# Sequential mutation of an antibody Fv against a RovC-like DNA-binding domain protein

The target was the T6SS transcription factor RovC-like DNA binding domain-containing protein from *Mesorhizobium*.

Target sequence (its residues are written without a prefix): MEDRLLQPAVVDEVPWAESLTAYDNEHFRIYLRLIDACADNAGEEEMAQAILGIDPAQEPARARKAVRSHLARAHWLVTSGYKELFSLKKTKRRRLL

Starting antibody Fv (heavy chain H:, light chain L:, each numbered sequentially): VH: EVHLVESGGALVKPGGSLKLSCAASGFNIEEGRLSWVRQTPDKRLEWVATIIDVLELIYYPDSVKGQFTISRDNAKNTLYLQMSSLKSEDTAMYYCSIEDVDNDVYWGQGTSVTVSS VL: DVLMTQTPLSLPVSLGDQASISCKSSQSLSHPYIPDQLEWYLQKPGQSPKLLVYKASNRASGVPDRFSGSGSGTDFTLKISRVEAEDLGTYYCFQRSHLPLAFGGGTKLEIK

In silico complex, binder last:
Amino acid sequence: MEDRLLQPAVVDEVPWAESLTAYDNEHFRIYLRLIDACADNAGEEEMAQAILGIDPAQEPARARKAVRSHLARAHWLVTSGYKELFSLKKTKRRRLL
Amino acid sequence: EVHLVESGGALVKPGGSLKLSCAASGFNIEEGRLSWVRQTPDKRLEWVATIIDVLELIYYPDSVKGQFTISRDNAKNTLYLQMSSLKSEDTAMYYCSIEDVDNDVYWGQGTSVTVSS
Amino acid sequence: DVLMTQTPLSLPVSLGDQASISCKSSQSLSHPYIPDQLEWYLQKPGQSPKLLVYKASNRASGVPDRFSGSGSGTDFTLKISRVEAEDLGTYYCFQRSHLPLAFGGGTKLEIK
Repeated sequence: MEDRLLQPAVVDEVPWAESLTAYDNEHFRIYLRLIDACADNAGEEEMAQAILGIDPAQEPARARKAVRSHLARAHWLVTSGYKELFSLKKTKRRRLL
Repeated sequence: EVHLVESGGALVKPGGSLKLSCAASGFNIEEGRLSWVRQTPDKRLEWVATIIDVLELIYYPDSVKGQFTISRDNAKNTLYLQMSSLKSEDTAMYYCSIEDVDNDVYWGQGTSVTVSS
Repeated sequence: DVLMTQTPLSLPVSLGDQASISCKSSQSLSHPYIPDQLEWYLQKPGQSPKLLVYKASNRASGVPDRFSGSGSGTDFTLKISRVEAEDLGTYYCFQRSHLPLAFGGGTKLEIK
């Protein structure tokens, strides 16, 4: 049995805001996995398949767009967005992670 | 006032190990982005490790990946760098650096590591 | 990896002069909706680096307004409107937009 139902559905372009969004709250682990993969020099196609669940052979433009959009948001999280977690209650922070 | 003090630098033979410490005061290290940066004898600066504890994220450049380990002890408000398999290229002044929520960045005074036969 | 190139390597000045230091990146530091993650540091002799500018153009706390950062994408500049003795030392740019994080090679600001 695959665990696909445990992974939240992804959009092609992450909703942008200057603060954490509802989409971010549902996709926090995806962002962290993307940062780890990028730090390990994973390619875009590998990240699309392994992390976003998008087949780059079948949907190359979507895979590229979705990976770049989610990685841009993940980068915002590690440069700026993480600071907002300090204003959350500890129980809510634990649920996001 | 934020104050960072590095310690643990020494003269070490190639292949040796060291653990550096960075004791922080005036700042809760749980609330920062914490890094180690080294300055080689030619005065070039090189980033070597970052931890963002609230995200449970740690990352390194390829040059030290698998060789260095960043960690912290939040109860002691102290950041660490465990270094193994040291090479002459690792000779440097090692600084800890902390970015706070207001985008201010603090550095310690550094601790000197020399790797020589 | 992103290469950060600073020019000049050495910048001799007289006190009171304007100084201008360049930093170029081999890749754009721009991301959608994110300010360019470019910082400027000053390292005075015998001291650790100190942050002057973050996000390309924002002065850090306590930094005099004679320091100004500008630029975007691949081309960044730090200007000092009237150099004082306390401004002497080595200036480094630093990018945080791409992994691995990278410093420029430094620019030494010194008296003629």

The structures and the verdicts on binding reported here were all computed; none was measured.

## 1. Round one: H:102, L:34, L:96 and L:99

The mutations were H:D102->N, L:I34->M, L:R96->L and L:L99->P. H:D102 had no steady contact with the target. L:I34 lay against H75 and W76, the backbone of L:R96 hydrogen-bonded to H75, and L:L99 packed on A39. Together the four were predicted to stabilize the complex plainly, and the design became the incumbent. L:M34 now reached W16 as well as H75 and W76, and L:P99 covered C38, A39 and H75, while L:L96 gave up the hydrogen bond for a slight contact with T79. The wider apolar contact probably helped, although no mutation was tested alone.

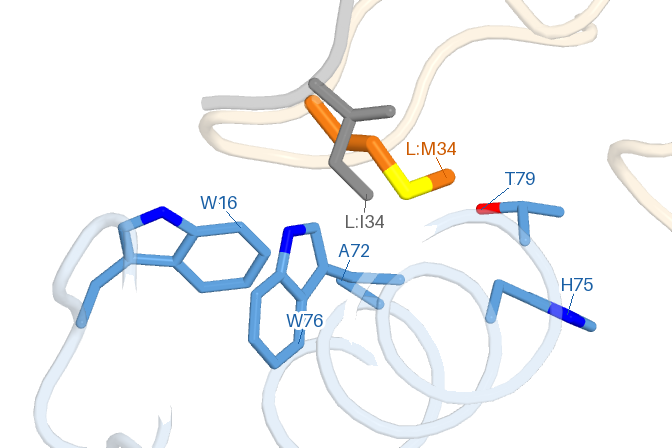
Close-up of L:I34->M beside target residues W16, A72, H75, W76 and T79, with the old side chain in gray, the new one in orange and the target in blue. Here and below, any dashes link polar atoms that lie close in one sampled model; the discussion ignores those that don't recur across predictions.

## 2. Round two: H:32, H:54, H:55 and L:32

This round combined H:G32->N, H:V54->G, H:L55->V and L:P32->Y. In the incumbent, H:V54 packed on Y82, L85, F86 and R93, and H:L55 sat among F28, L32, L77, V78 and Y82. H:G32 grazed Y82 and F86, and L:P32 touched A72. The set was predicted to destabilize the complex severely, so the incumbent stood. The model gave no reliable placement for the new residues. Glycine has no side chain to replace valine's apolar contact, which may be part of the cause.

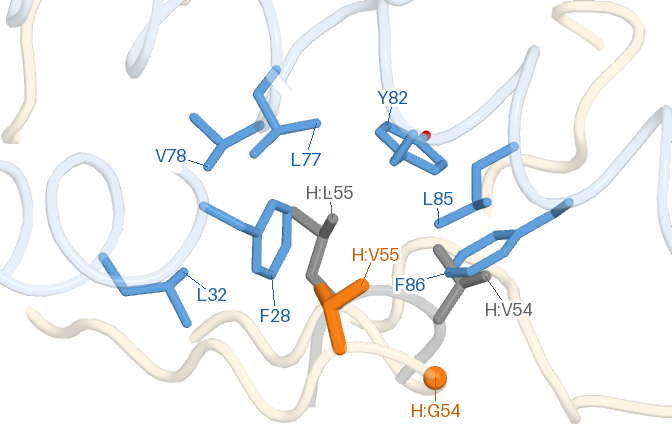
Close-up of H:L55->V and H:V54->G beside target residues F28, L32, L77, V78, Y82, L85 and F86.

## 3. Round three: H:32 and L:99

H:G32->S was paired with L:P99->Q. The glycine only brushed Y82 and F86; the proline packed on C38, A39 and H75. The pair was predicted to destabilize the complex, and the incumbent was kept. H:S32 retained the same light contacts, but L:Q99 held only C38. Elsewhere, H:V54 lost R93, H:L55 lost F28 and H:E56 lost L97. A polar amide probably suited the apolar surface at C38 and A39 less well than proline.

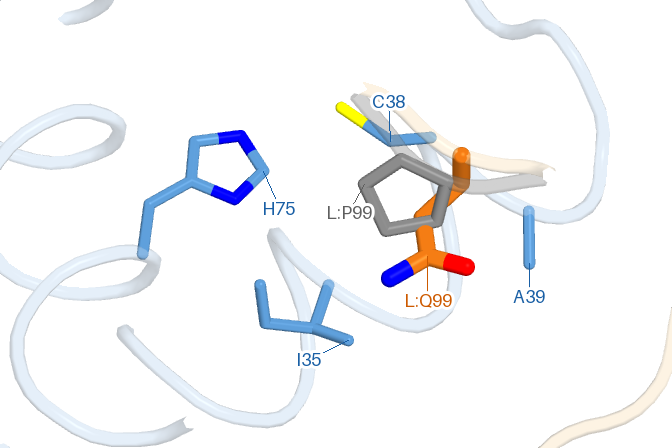
Close-up of L:P99->Q beside target residues I35, C38, A39 and H75.

## 4. Round four: H:55 and L:55

The mutations were H:L55->F, at the residue packed among F28, L32, L77, V78 and Y82, and L:K55->L, at a residue in slight contact with S80. Their combination was predicted to destabilize the complex by a wide margin, and the incumbent remained. Neither new contact could be read with confidence. Phenylalanine is bulkier than leucine and may not have fitted a site already in contact with five target residues, but the pair was never separated.

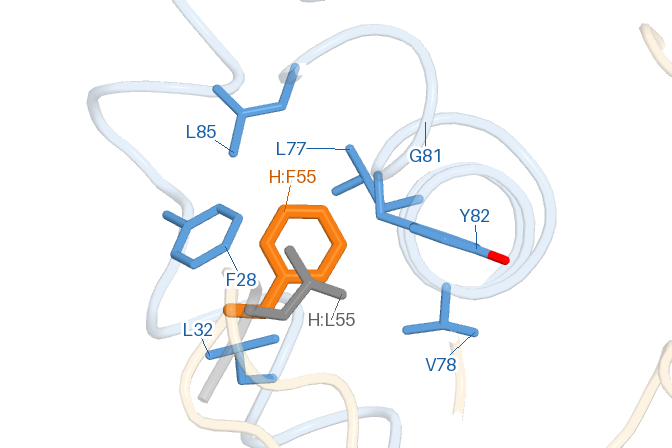
Close-up of H:L55->F beside target residues F28, L32, L77, V78, G81, Y82 and L85.

## 5. Round five: H:54 and L:33

H:V54->W replaced the valine that packed on Y82, L85, F86 and R93. L:Y33->E replaced a tyrosine that hydrogen-bonded to E13 and packed on W16. The double mutant was predicted to destabilize the complex strongly; the incumbent was retained. No dependable interface was modelled. Glutamate would have placed a negative charge near the negative E13, a likely penalty, though the share due to tryptophan is unknown.

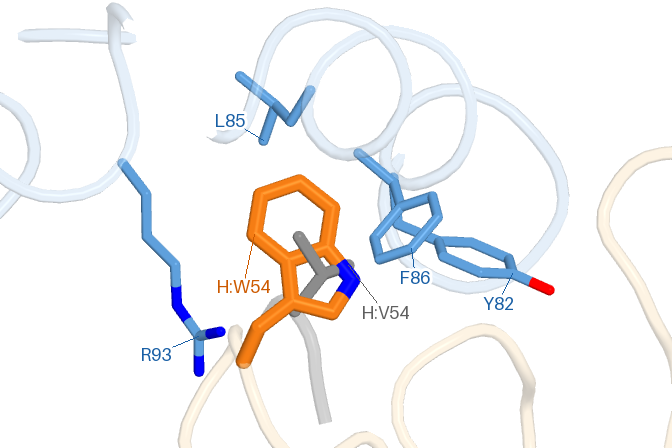
Close-up of H:V54->W beside target residues Y82, L85, F86 and R93.

## 6. Round six: H:33 and H:52

Here H:R33->N altered a residue packed on Y82, and H:I52->L altered one packed on V78 and Y82. A large destabilization of the complex was predicted, leaving the incumbent in place. The new contacts were too uncertain to interpret. Asparagine is much shorter than arginine and may not have reached Y82, whereas isoleucine and leucine are alike in size and polarity, so the second mutation is harder to judge.

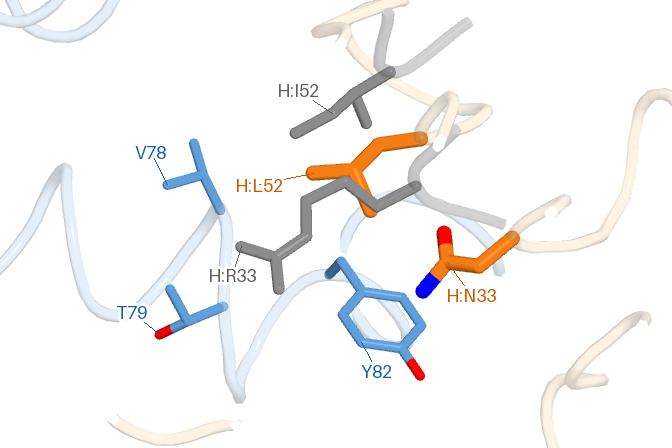
Close-up of H:I52->L and H:R33->N beside target residues V78, T79 and Y82.

## 7. Round seven: H:31 and H:100

H:E31->W changed a residue packed on F86, and H:D100->Y one in slight contact with Y82 and K83. The pair was predicted neither to stabilize nor to destabilize the complex appreciably, and the incumbent was not replaced. H:W31 covered K90 in addition to F86, H:Y100 kept only a light touch on K83, and the side chain of H:R33 gained a hydrogen bond to the backbone of V78. Removing a negative charge near K83 may have offset the added contacts.

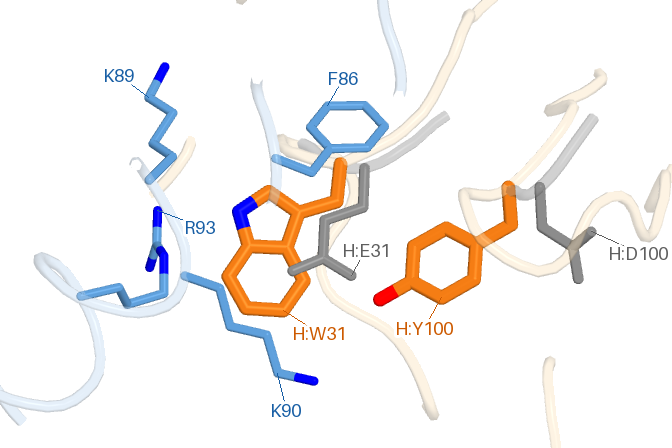
Close-up of H:E31->W and H:D100->Y beside target residues F86, K89, K90 and R93.

## 8. Round eight: H:31 and H:32

The same glutamate, packed on F86, was changed by H:E31->Q, and H:G32->N changed the glycine that skimmed Y82 and F86. This version was predicted to destabilize the complex, so the incumbent held. H:Q31 still packed on F86, and H:N32 grazed F86 alone. H:L57 gained V78 and L:P99 gained I35, but H:V54 lost R93, H:L55 lost F28 and H:E56 lost L97. These mixed, mostly indirect changes do not clearly explain the result.

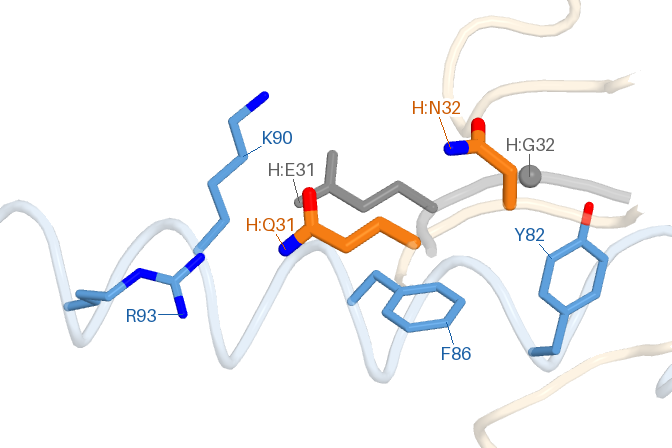
Close-up of H:E31->Q and H:G32->N beside target residues Y82, F86, K90 and R93.

## 9. Round nine: H:55 and H:57

H:L55->P affected the leucine set among F28, L32, L77, V78 and Y82, and H:L57->F affected a neighbor that lightly touched L32, I35, D36 and V78. Together they were predicted to destabilize the complex heavily. The incumbent carried on, and the variant's contacts could not be assigned. Proline restricts the backbone and has a shorter side chain than leucine, either of which could have disturbed this packing.

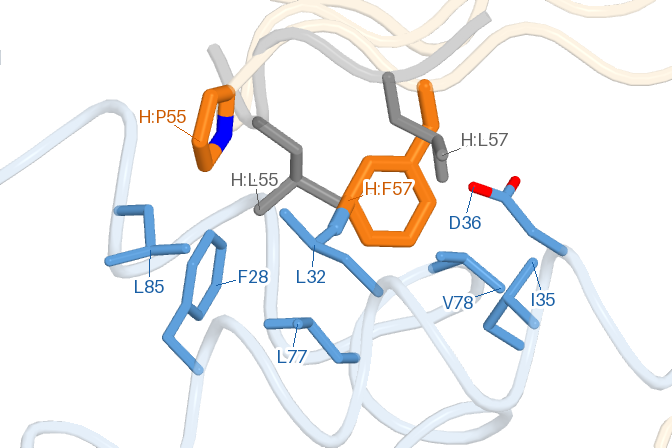
Close-up of H:L55->P and H:L57->F beside target residues F28, L32, I35, D36, L77, V78 and L85.

## 10. Round ten: H:31, H:52, H:54 and H:57

Four heavy-chain mutations were combined: H:E31->Q, H:I52->W, H:V54->W and H:L57->K. The original residues packed, respectively, on F86; on V78 and Y82; on Y82, L85, F86 and R93; and, weakly, on L32, I35, D36 and V78. The combination was predicted to destabilize the complex drastically, and the incumbent stayed. No trustworthy contacts emerged. Two tryptophans in place of smaller apolar residues may have been too bulky, but the individual effects cannot be separated.

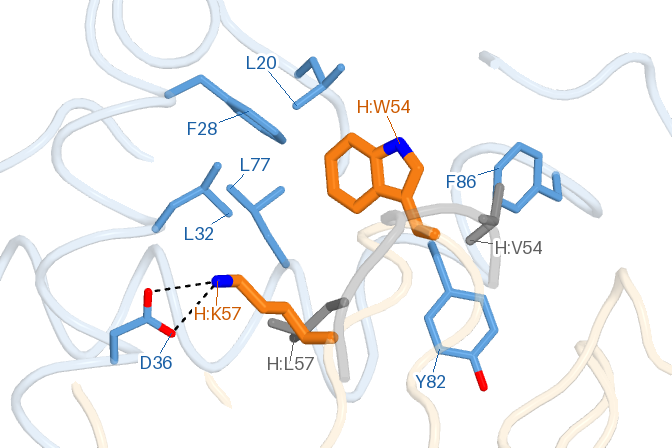
Close-up of H:V54->W and H:L57->K beside target residues L20, F28, L32, D36, L77, Y82 and F86.

## 11. Round eleven: H:55 and H:57

H:L55->Q and H:L57->Y were introduced together. The first leucine packed on F28, L32, L77, V78 and Y82; the second made slight contacts with L32, I35, D36 and V78. The result was another severe predicted destabilization of the complex, with the incumbent unchanged. The interface was again unresolved. Glutamine's polar amide is poorly matched to a largely apolar site, a plausible contribution that this pair does not isolate.

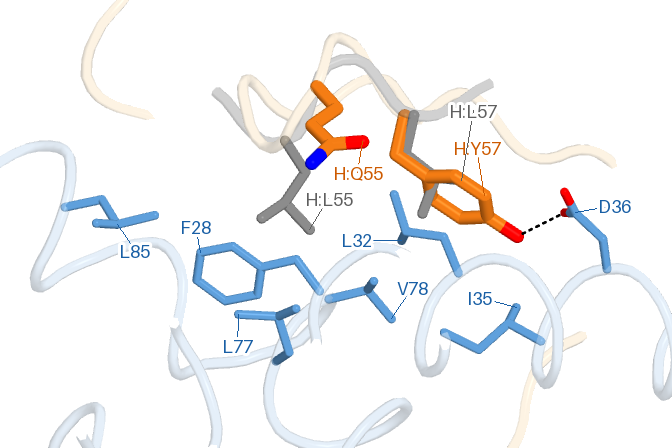
Close-up of H:L55->Q and H:L57->Y beside target residues F28, L32, I35, D36, L77, V78 and L85.

## 12. Round twelve: L:33, L:34, L:37 and L:99

The light chain received L:Y33->K, L:M34->Y, L:Q37->F and L:P99->L. L:Y33 hydrogen-bonded to E13 and packed on W16; L:M34 packed on W16, H75 and W76; L:Q37 on T79; and L:P99 on C38, A39 and H75. The set was predicted to destabilize the complex, and the incumbent was kept. L:K33 held W16 without the bond to E13, L:Y34 exchanged H75 and W76 for A72, L:F37 kept T79, and L:L99 exchanged H75 for I35. H:L57 also gained V78. Reduced contact with H75 and W76 may have outweighed the gains.

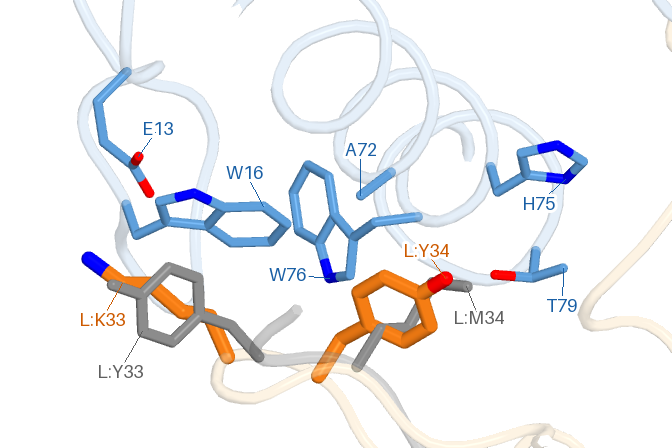
Close-up of L:M34->Y and L:Y33->K beside target residues E13, W16, A72, H75, W76 and T79.

## 13. Round thirteen: H:32 and H:55

H:G32->A changed the glycine that lightly met Y82 and F86, and H:L55->D changed the leucine packed on F28, L32, L77, V78 and Y82. The pair was predicted to destabilize the complex profoundly; the incumbent survived. Its new contacts were indeterminate. A negative charge is unfavorable among apolar side chains, so aspartate was a likely contributor, although alanine was present too.

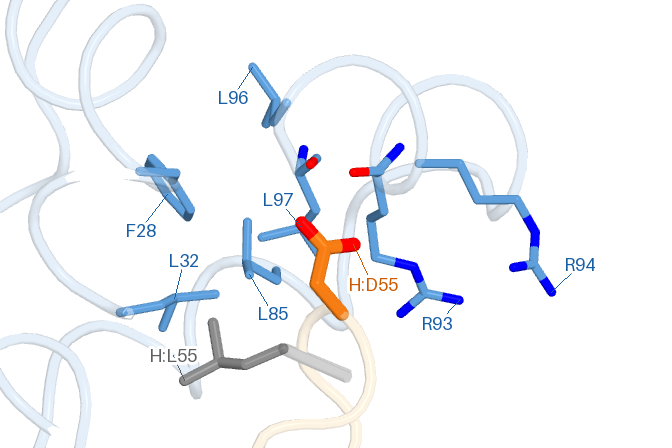
Close-up of H:L55->D, laid onto the earlier design's pose, beside target residues F28, L32, L85, R93, R94, L96 and L97.

## 14. Round fourteen: H:31, H:54, H:55 and L:34

The mutations were H:E31->I, H:V54->I, H:L55->I and L:M34->V. The old residues packed on F86; on Y82, L85, F86 and R93; on F28, L32, L77, V78 and Y82; and on W16, H75 and W76. Together they were predicted to destabilize the complex, and the incumbent remained. H:I31 kept F86 and H:I54 lost only R93, but H:I55 retained just Y82 and L:V34 just W76. H:L57 gained V78, while H:R33 lost Y82, H:E56 lost L97 and L:Y33 lost its bond to E13. Apolar character alone was apparently not enough; side-chain shape probably mattered.

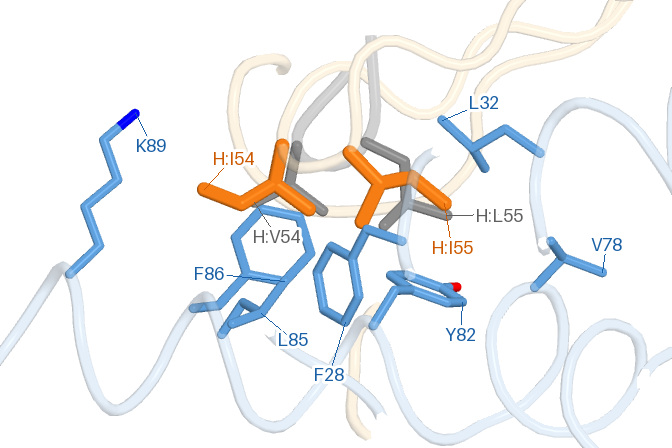
Close-up of H:L55->I and H:V54->I beside target residues F28, L32, V78, Y82, L85, F86 and K89.

## 15. Round fifteen: H:101 and L:99

H:V101->F replaced a valine packed on K83 and F86, and L:P99->H replaced the proline on C38, A39 and H75. The complex was predicted to be destabilized, so the incumbent persisted. H:F101 preserved both contacts, whereas L:H99 lost H75. H:L57 gained V78, but H:V54 lost R93, H:L55 lost F28 and H:E56 lost L97. Histidine's greater polarity may have suited the C38 and A39 surface poorly.

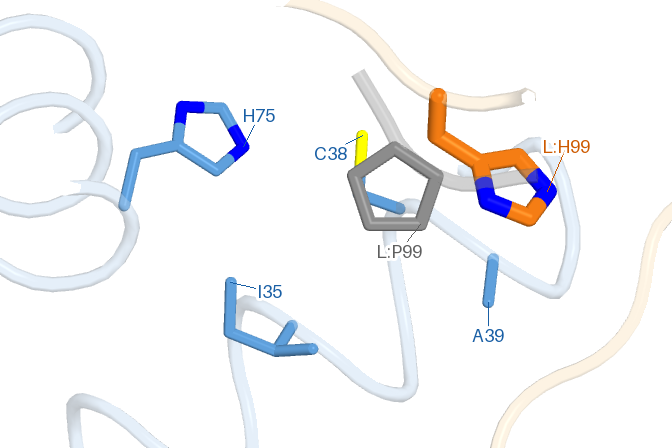
Close-up of L:P99->H beside target residues I35, C38, A39 and H75.

## 16. Round sixteen: H:55 and H:101

H:L55->V shortened the side chain packed on F28, L32, L77, V78 and Y82, while H:V101->Y enlarged the one on K83 and F86. The two were predicted to destabilize the complex, and the incumbent was retained. H:V55 held only L77 and Y82, and H:Y101 only K83. H:L57 gained V78, but H:V54 lost R93 and H:E56 lost L97. Valine's shorter reach probably explains some of the lost packing.

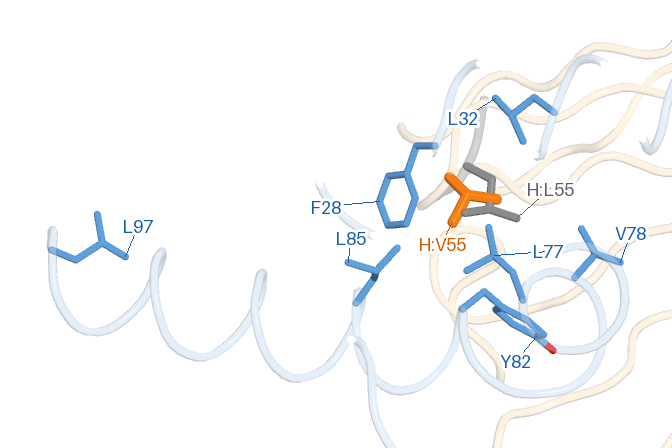
Close-up of H:L55->V beside target residues F28, L32, L77, V78, Y82, L85 and L97.

## 17. Round seventeen: H:32, L:34, L:97 and L:99

This round joined H:G32->P, L:M34->R, L:S97->N and L:P99->K. The glycine lightly touched Y82 and F86, L:M34 packed on W16, H75 and W76, the backbone of L:S97 hydrogen-bonded to H75, and L:P99 packed on C38, A39 and H75. The design was predicted to destabilize the complex very strongly, leaving the incumbent as before. The replacement contacts were not reliably modelled. Two added positive charges on a mainly apolar contact surface were a plausible cost.

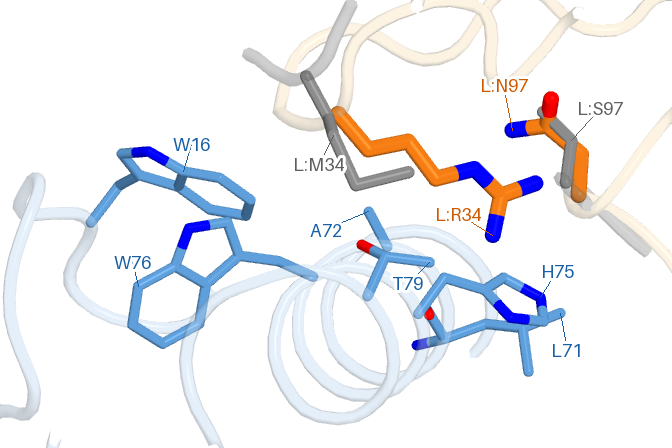
Close-up of L:M34->R and L:S97->N, laid onto the earlier design's pose, beside target residues W16, L71, A72, H75, W76 and T79.

## 18. Round eighteen: L:37 and L:101

L:Q37->M changed a residue packed on T79, and L:L101->Y one without a steady target contact. The pair was predicted to stabilize the complex greatly, and it became the new incumbent. L:M37 still packed on T79, and L:Y101 lightly touched V78. The side chain of H:R33 gained a hydrogen bond to the backbone of V78, and L:P100 gained N41, although H:V54 lost R93 and H:E56 lost L97. These modest changes do not account for the size of the predicted gain, nor show which mutation produced it.

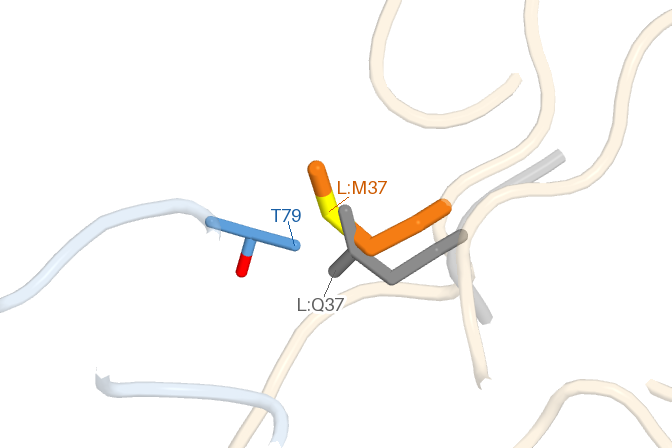
Close-up of L:Q37->M beside target residue T79.

## The overall best design

The incumbent from round eighteen was the best design overall, and was predicted to form a far more stable complex than the starting Fv. It combined H:D102->N, L:I34->M, L:R96->L and L:L99->P with L:Q37->M and L:L101->Y.

Final sequence: VH: EVHLVESGGALVKPGGSLKLSCAASGFNIEEGRLSWVRQTPDKRLEWVATIIDVLELIYYPDSVKGQFTISRDNAKNTLYLQMSSLKSEDTAMYYCSIEDVNNDVYWGQGTSVTVSS VL: DVLMTQTPLSLPVSLGDQASISCKSSQSLSHPYMPDMLEWYLQKPGQSPKLLVYKASNRASGVPDRFSGSGSGTDFTLKISRVEAEDLGTYYCFQLSHPPYAFGGGTKLEIK

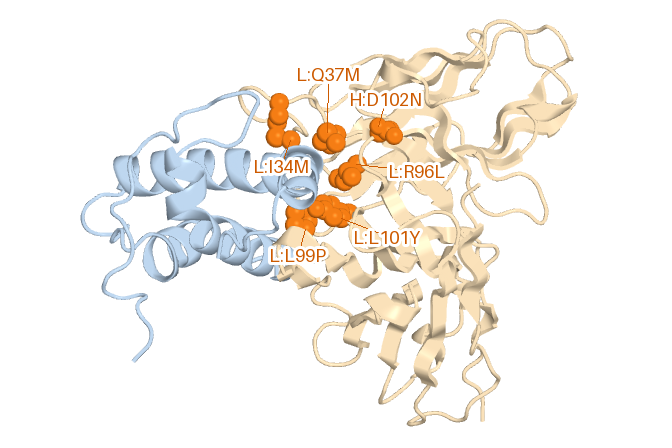
The whole final complex, with the target in pale blue, the binder in pale orange and the side chains that differ from the start shown as orange spheres.

## What this target wants from a binder

The predictions favored an apolar heavy-chain center. Leucine at H:55 suited the site around L32, L77 and Y82; valine, isoleucine, phenylalanine, proline, glutamine and aspartate all appeared in designs with poorer predictions. Valine was likewise favored at H:54 over glycine, tryptophan or isoleucine. Each was tested only in combination, so these are preferences rather than isolated effects.

On the light chain, the predictions favored methionine at L:34 against W16, H75 and W76, and proline at L:99 against C38, A39 and H75. Tyrosine at L:33 offered an aromatic surface to W16, and both charged replacements accompanied losses. Methionine at L:37 belonged to the best design, but its separate value was not established.

Around this core, charge matching appeared useful: H:K65 faced D36 and D40, H:E99 faced K83, and H:E30 faced K89. These positions were never mutated, so their importance is inferred from the modelled contacts. H:D62, close to the like-charged D40, was an untested possible weakness. H:31 looked more permissive, since tryptophan there, alongside H:D100->Y, left the prediction about unchanged.

Overall, the predictions favored keeping the apolar center closely packed, placing charges opposite their complements at the edge, and avoiding charged, strongly polar or oversized side chains at H:54, H:55, L:34 and L:99.